Side-chain swaps in a nanobody against a DUF1508 domain-containing protein from Sphingomonadales

Target sequence: MASNGPVKPFLIQKDDNGNFRLTVRTTRYNSIGYPIVSSKLQDEVFETQSAAKSFARKNFNAEAGEYATK

Starting nanobody, numbered sequentially like the target: QVQLVESGGGLVQAGGSLRLSCAASGRTSSIFTTAWFRQAPGKEREFVAAVNLFGFTNYADSVKGRFTISRDNAKNTVFLQMNSLKPEDTAVYYCAARLSPNLGSGARDYDYWGQGTQVTVSS

Here is the predicted structure of the unmutated complex.
Amino acid sequence: MASNGPVKPFLIQKDDNGNFRLTVRTTRYNSIGYPIVSSKLQDEVFETQSAAKSFARKNFNAEAGEYATK
Amino acid sequence: QVQLVESGGGLVQAGGSLRLSCAASGRTSSIFTTAWFRQAPGKEREFVAAVNLFGFTNYADSVKGRFTISRDNAKNTVFLQMNSLKPEDTAVYYCAARLSPNLGSGARDYDYWGQGTQVTVSS
């Protein structure tokens, strides 16, 4: 069910403590065209969404439009 | 605006090892994903392996367990370590790059290409 494109590579979500976490995501397609998504929660904990975005820009060359919250 | 140069190819006996290098220059900050493809005479270019800035990898089934793709974060260089080489691995190996994190396995998914390096595996 990813026919309209792959997920955004930078997922930023608020945890139960009110902090923000960054998950990086990558899509590949198997031989029959089914999307396979890999994700990796980063160890860092951020007090603000802006801090998470700054980390993504510095470490992974993140650009505008590459973020998701769900 | 991105140039890719492969090196490390050569002649090796079956069972041997080679390490290929792909050096990127130009606007290298726009590269997210780098892959290796190969092409044997009379065949279509085939996917070998890919790696992105997140460290995720993808391998063709024919090379899993024998080949390892890696990147040197400091030097805009991607490597393909090829172990347990077989005569069937004989091909020109191409480095390719794209701006997307997706680990595409189709040649049309990649925007920049090197000129290739020959690998010949003798029995």

All structures and outcomes here are computed predictions, not laboratory measurements.

Problem. With the starting nanobody as the template, what does the swap Phe54Val in its CDR2 do?

Solution. Predicted affinity falls. Phe54 packs against target Pro9, Phe10, Val24, Arg25 and Phe60, whereas valine reaches only Val24 and Phe60, probably being too short to fill the site. Nanobody Phe32 gains contact with target Phe60, but nanobody Asn102 loses target Pro6.

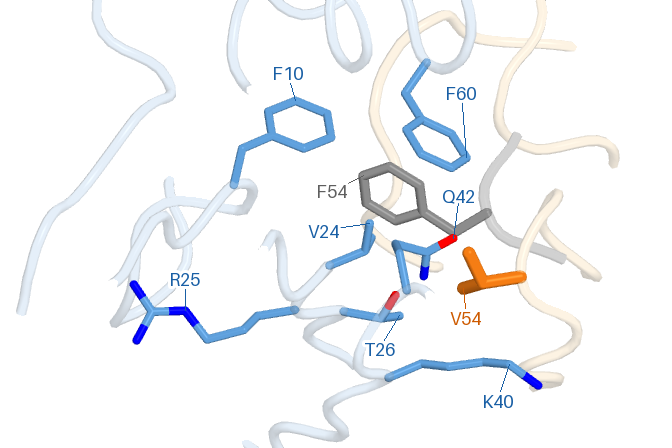
Phe54Val near target Phe10, Val24 and Phe60, with the old side chain gray, the new one orange and target residues blue. These views use one predicted model apiece and draw its polar contacts as dashes; only those that persist from model to model count as bonds in the text.

Problem. How does Asn58Tyr, also in CDR2, fare?

Solution. Predicted affinity rises, and this variant becomes the template. Asparagine only packs against target Arg28, while tyrosine also hydrogen-bonds to it. A broad ring tipped with a hydroxyl plausibly suits arginine's long, polar side chain.

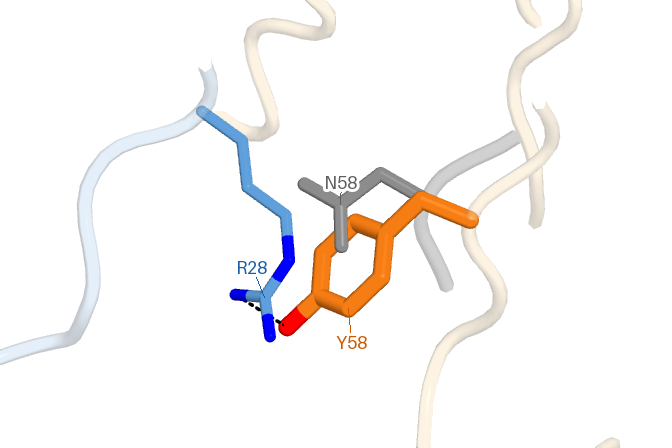
Asn58Tyr beside target Arg28.

Problem. What follows from Ser29Gln+Phe54Leu, in CDR1 and CDR2?

Solution. Predicted affinity is much lower, and no reliable binding arrangement emerges. Ser29 only grazes target Asn61, so losing the well-packed Phe54 ring is the likelier cause, though the swaps are not separated.

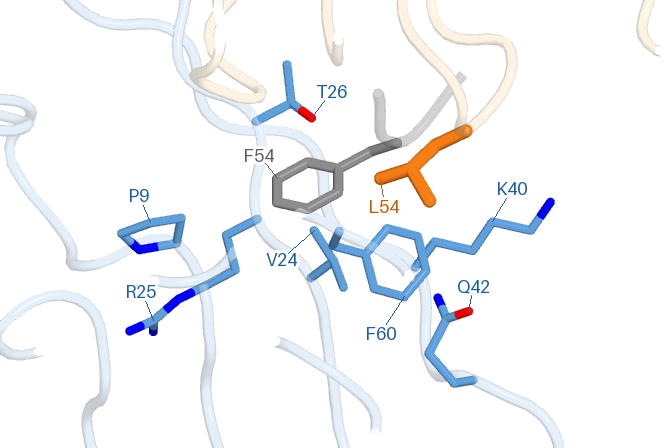
Phe54Leu near target Pro9, Val24 and Phe60.

Problem. What happens with Leu53Tyr in CDR2?

Solution. Predicted affinity falls sharply. Leucine brushes target Phe60 and Asn61, and tyrosine packs against Phe60. That firmer contact does not explain the loss.

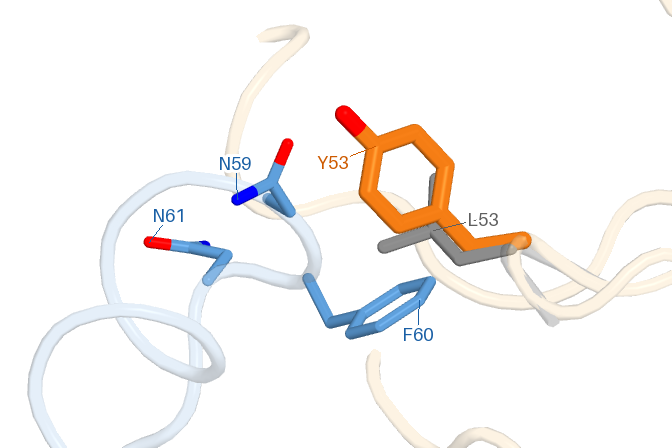
Leu53Tyr beside target Asn59, Phe60 and Asn61.

Problem. How does Asn102Thr in CDR3 compare with the template?

Solution. Predicted affinity is lower. Asn102 packs against target Pro6 and Thr27 and hydrogen-bonds to the Thr27 backbone; threonine, perhaps too short for that bond, touches target Tyr29 instead. Nanobody Pro101 also loses target Pro9, although nanobody Leu53 gains packing against target Phe60.

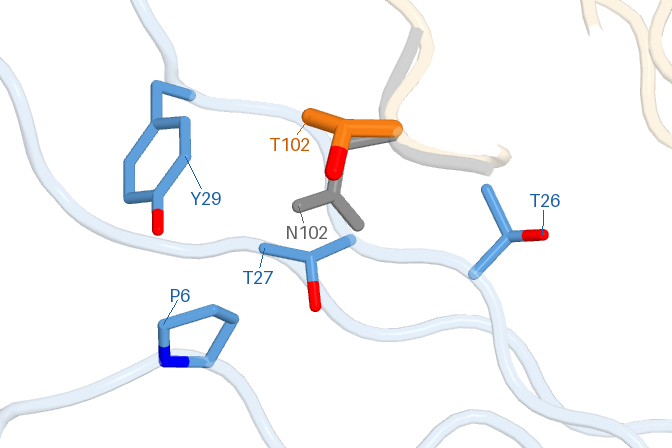
Asn102Thr near target Pro6, Thr27 and Tyr29.

Problem. What does Leu53Ile+Gly104Ser, in CDR2 and CDR3, do?

Solution. Predicted affinity rises substantially, and both swaps join Tyr58 in the template. Ile53 packs against target Phe60 and Asn61, which leucine only skims, and nanobody Phe32 now meets Asn61 too. Neither glycine nor serine at 104 has a lasting target contact. Isoleucine's branching may fit better, or serine may steady the loop; the credit cannot be divided.

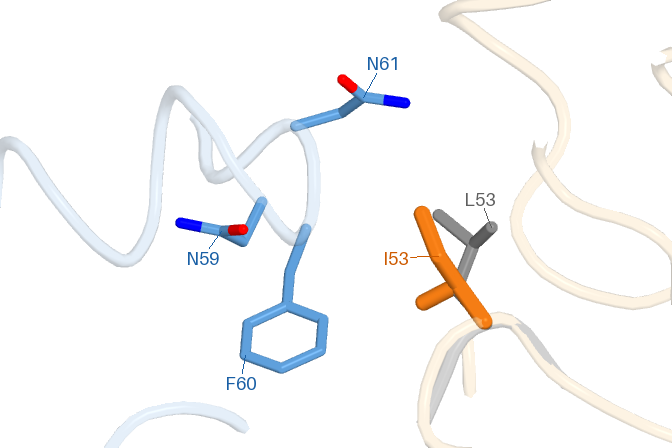
Leu53Ile beside target Asn59, Phe60 and Asn61.

Problem. How does Phe54Val fare on this template?

Solution. Predicted affinity falls steeply, and the nanobody's placement becomes uncertain. The swaps carried forward apparently cannot replace the ring's packing across target Pro9, Phe10, Val24, Arg25 and Phe60.

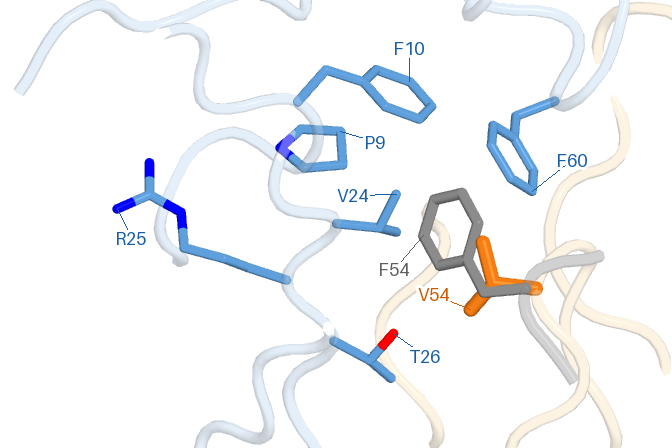
Phe54Val near target Pro9, Phe10, Val24 and Phe60.

Problem. What about Phe54Tyr?

Solution. Predicted affinity is far lower. Tyrosine keeps phenylalanine's contacts except target Arg25. Nanobody Gly55, Phe56 and Leu103 gain contacts with target Lys40, Val24 and Arg28, respectively, but nanobody Pro101 loses target Pro9, and Asn102 loses its bond to the target Thr27 backbone. The hydroxyl may fit this largely nonpolar site poorly, unsettling CDR3.

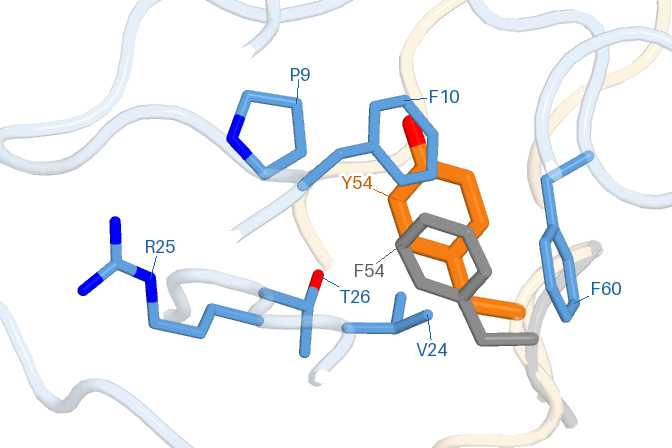
Phe54Tyr near target Pro9, Phe10, Arg25 and Phe60.

Problem. What is the effect of Phe56Gln in CDR2?

Solution. Predicted affinity drops a long way, with no dependable model of the complex. Phe56 lies against target Thr26, Ser38 and Ser39. These are polar residues, yet a flat ring probably covers their stretch of strand better than a flexible amide does.

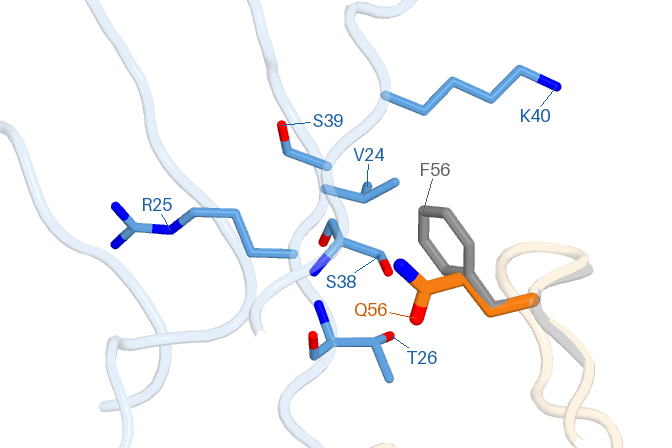
Phe56Gln, overlaid on the template's pose, near target Thr26, Ser38 and Ser39.

Problem. How does Phe56Thr+Pro101Thr, in CDR2 and CDR3, turn out?

Solution. Predicted affinity is much lower, and the binding mode is unresolved. The variant removes both the ring over target Thr26, Ser38 and Ser39 and the proline against target Pro9. Either loss could be responsible.

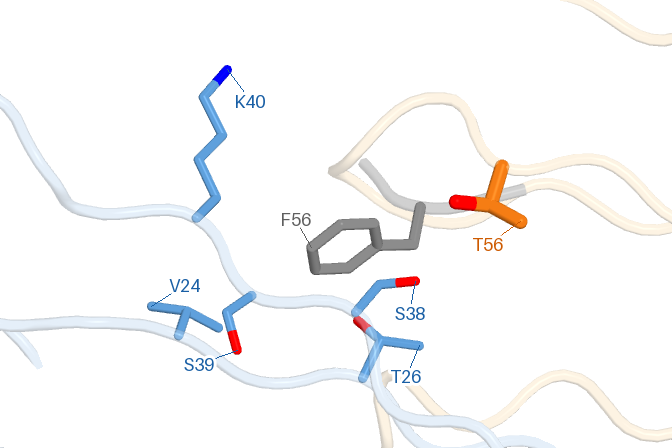
Phe56Thr near target Thr26, Ser38 and Ser39.

Problem. What does Ser29Pro do in CDR1?

Solution. Predicted affinity falls. In the current template, Ser29 hydrogen-bonds through its backbone to target Asn61, and proline keeps that bond. The contacts leave the decline unexplained, though proline might strain the loop.

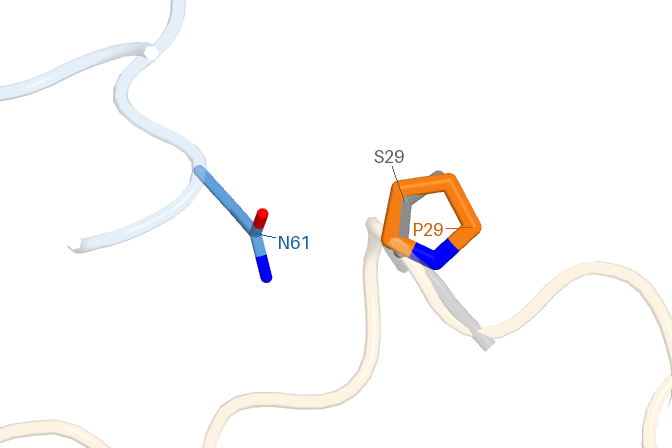
Ser29Pro beside target Asn61.

Problem. What follows from Pro101Leu in CDR3?

Solution. Predicted affinity falls markedly. Leucine keeps proline's contact with target Pro9, adds packing against target Ala2 and Ser3, and forms backbone hydrogen bonds with target Ala2 and Thr26. Nanobody Phe32 also gains Ala2. However, nanobody Ser29 and Phe32 lose target Asn61, and Tyr58 loses its hydrogen bond to target Arg28. Contacts with the target's possibly mobile N-terminus seem a poor exchange.

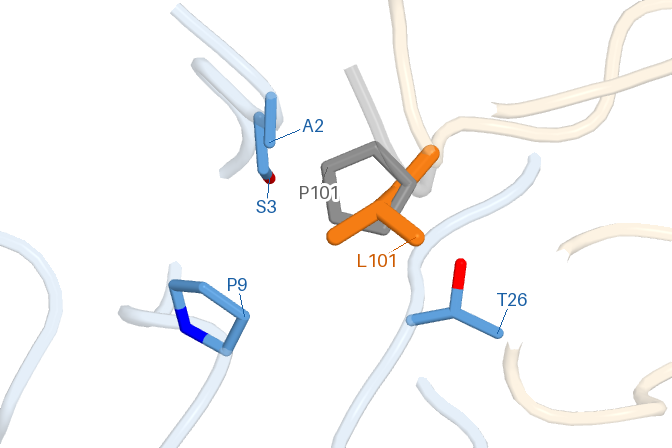
Pro101Leu near target Ala2, Ser3, Pro9 and Thr26.

Problem. How does Tyr58Glu+Asn102Gly compare with the template?

Solution. Predicted affinity is far lower, and no convincing placement is found. Glutamate could in principle pair with target Arg28, but the variant gives up both tyrosine's contacts there and asparagine's bond to the target Thr27 backbone. Neither swap can be blamed alone.

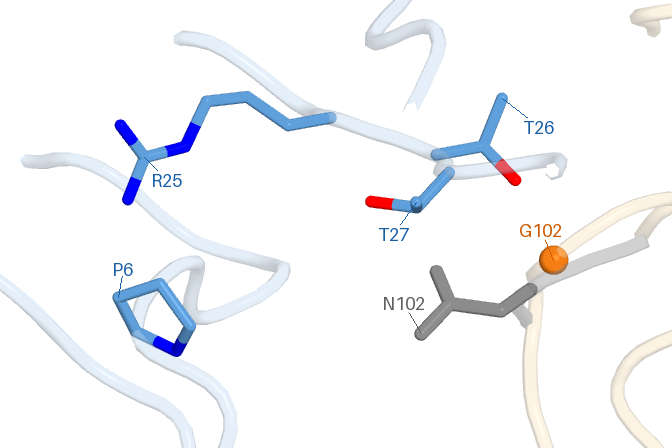
Asn102Gly near target Pro6, Thr26 and Thr27.

Problem. What happens with Tyr58Asp+Leu103Phe, in CDR2 and CDR3?

Solution. Predicted affinity falls heavily, and the nanobody shifts. Asp58 touches target Arg28 without tyrosine's hydrogen bond. Phe103 keeps leucine's packing against target Thr26 and backbone bond with Thr27, and also reaches Arg28. Nanobody Phe54 trades target Pro9 for Lys40, Phe32 trades target Asn61 for Phe60, and Ser30 takes over Ser29's bond to target Asn61. Either swap could drive this rearrangement.

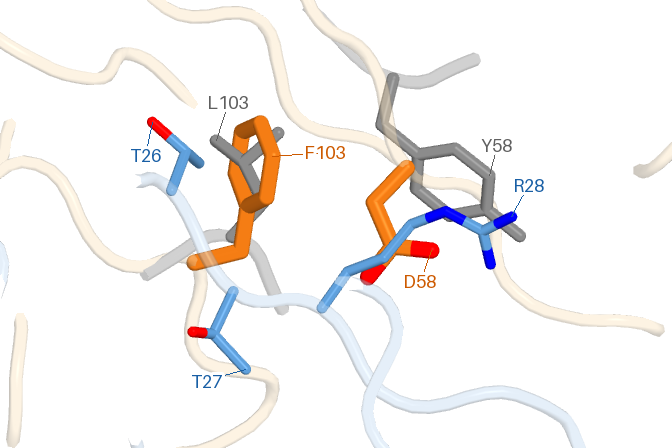
Tyr58Asp+Leu103Phe near target Thr26, Thr27 and Arg28.

Problem. What is the result of Ser29Ile+Phe54Leu?

Solution. Predicted affinity is much lower, leaving no trustworthy pose. Ser29's bond to target Asn61 uses its backbone, which isoleucine retains, whereas leucine cannot reproduce a ring spanning target Pro9 to Phe60. That points toward position 54, although a contribution from Ile29 remains possible.

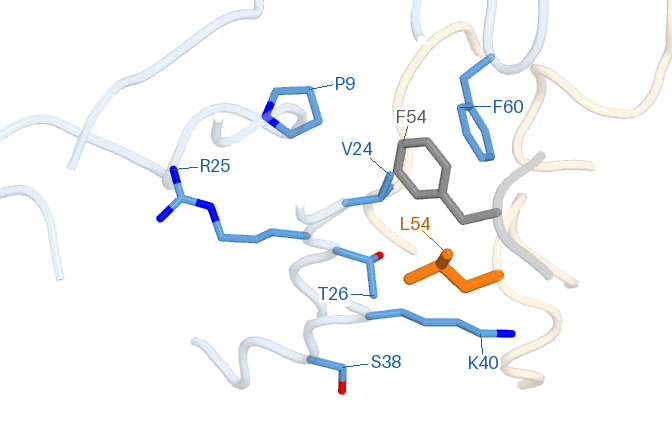
Phe54Leu near target Pro9, Val24, Arg25 and Phe60.

Problem. How does Ser29Ala+Tyr58Val fare?

Solution. Predicted affinity falls greatly, and the docking is uncertain. Valine's side chain cannot make tyrosine's hydrogen bond to target Arg28, a plausible cause. The effect of altering Ser29, at target Asn61, is not isolated.

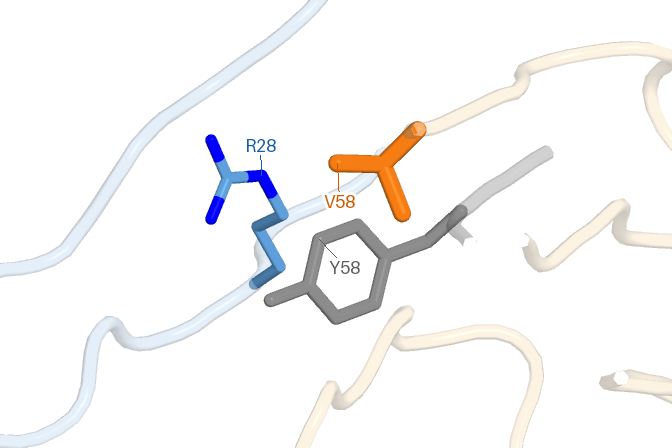
Tyr58Val beside target Arg28.

Problem. What does Asn102Ser do?

Solution. Predicted affinity is far lower, with no well-defined complex. Asparagine packs against target Thr27 and bonds to its backbone. Serine can also form hydrogen bonds but, like threonine, probably lacks the reach and geometry of the amide.

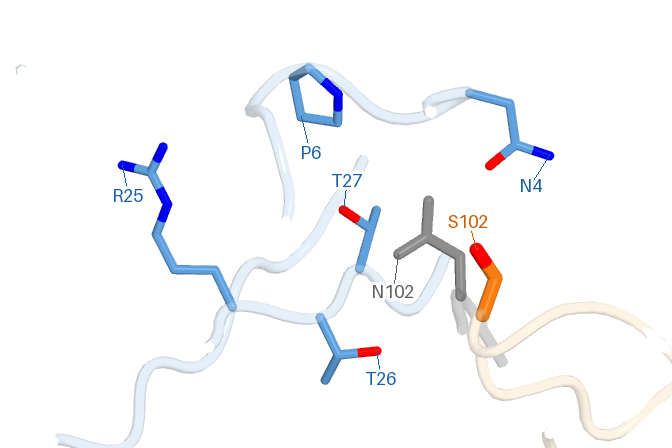
Asn102Ser near target Pro6, Thr26 and Thr27.

Problem. What is the effect of Phe56Tyr?

Solution. Predicted affinity falls sharply, and the nanobody finds no reliable position. Tyrosine adds only a hydroxyl to the ring lying over target Thr26, Ser38 and Ser39. Together with the glutamine result, this suggests a need for a nonpolar ring, though the contacts do not show why the hydroxyl costs so much.

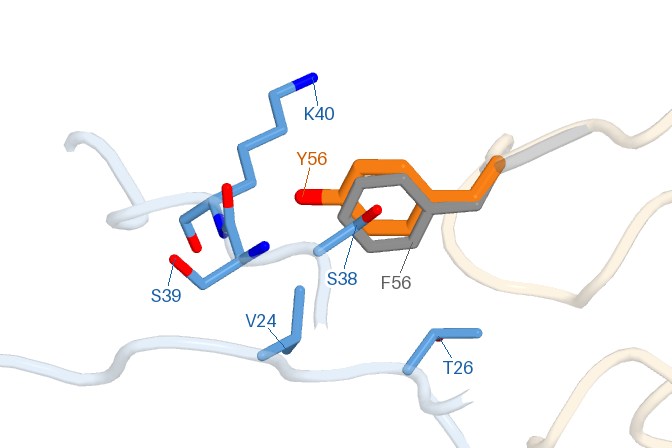
Phe56Tyr, overlaid on the template's pose, near target Thr26, Ser38 and Ser39.

The best design overall is Leu53Ile+Asn58Tyr+Gly104Ser, with a confidently modelled interface and much higher predicted affinity than the starting nanobody.

Its sequence is: QVQLVESGGGLVQAGGSLRLSCAASGRTSSIFTTAWFRQAPGKEREFVAAVNIFGFTYYADSVKGRFTISRDNAKNTVFLQMNSLKPEDTAVYYCAARLSPNLSSGARDYDYWGQGTQVTVSS

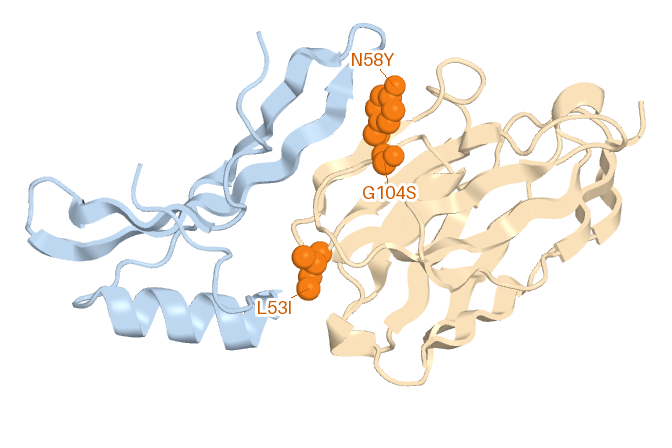
The whole final complex, with the target pale blue, the nanobody pale orange and side chains that differ from the start as orange spheres.

Against this target, the predictions favor an interface carried by CDR2. They prefer phenylalanine at 54, among target Pro9, Phe10, Val24, Arg25 and Phe60, and at 56, over target Thr26, Ser38 and Ser39. Tyrosine suits 58, where it packs against and bonds to target Arg28. Isoleucine at 53, against target Phe60 and Asn61, is favored together with serine at 104.

In CDR3 they favor Pro101 against target Pro9 and the Asn102 amide at the target Thr27 backbone. The best model also retains backbone pairing of nanobody Leu103 with target Thr27, a hydrogen bond from nanobody Asn52 to target Thr26, and contacts of nanobody Ser29 and Phe32 with target Asn61.

The predictions disfavor smaller side chains at nanobody positions 54, 56 and 102, tyrosine at 53, 54 or 56, proline at 29 and leucine at 101. Acidic residues or valine at 58 also fare poorly, though they appear only alongside other swaps. Added contacts are not enough to raise predicted affinity, especially when they displace existing hydrogen bonds.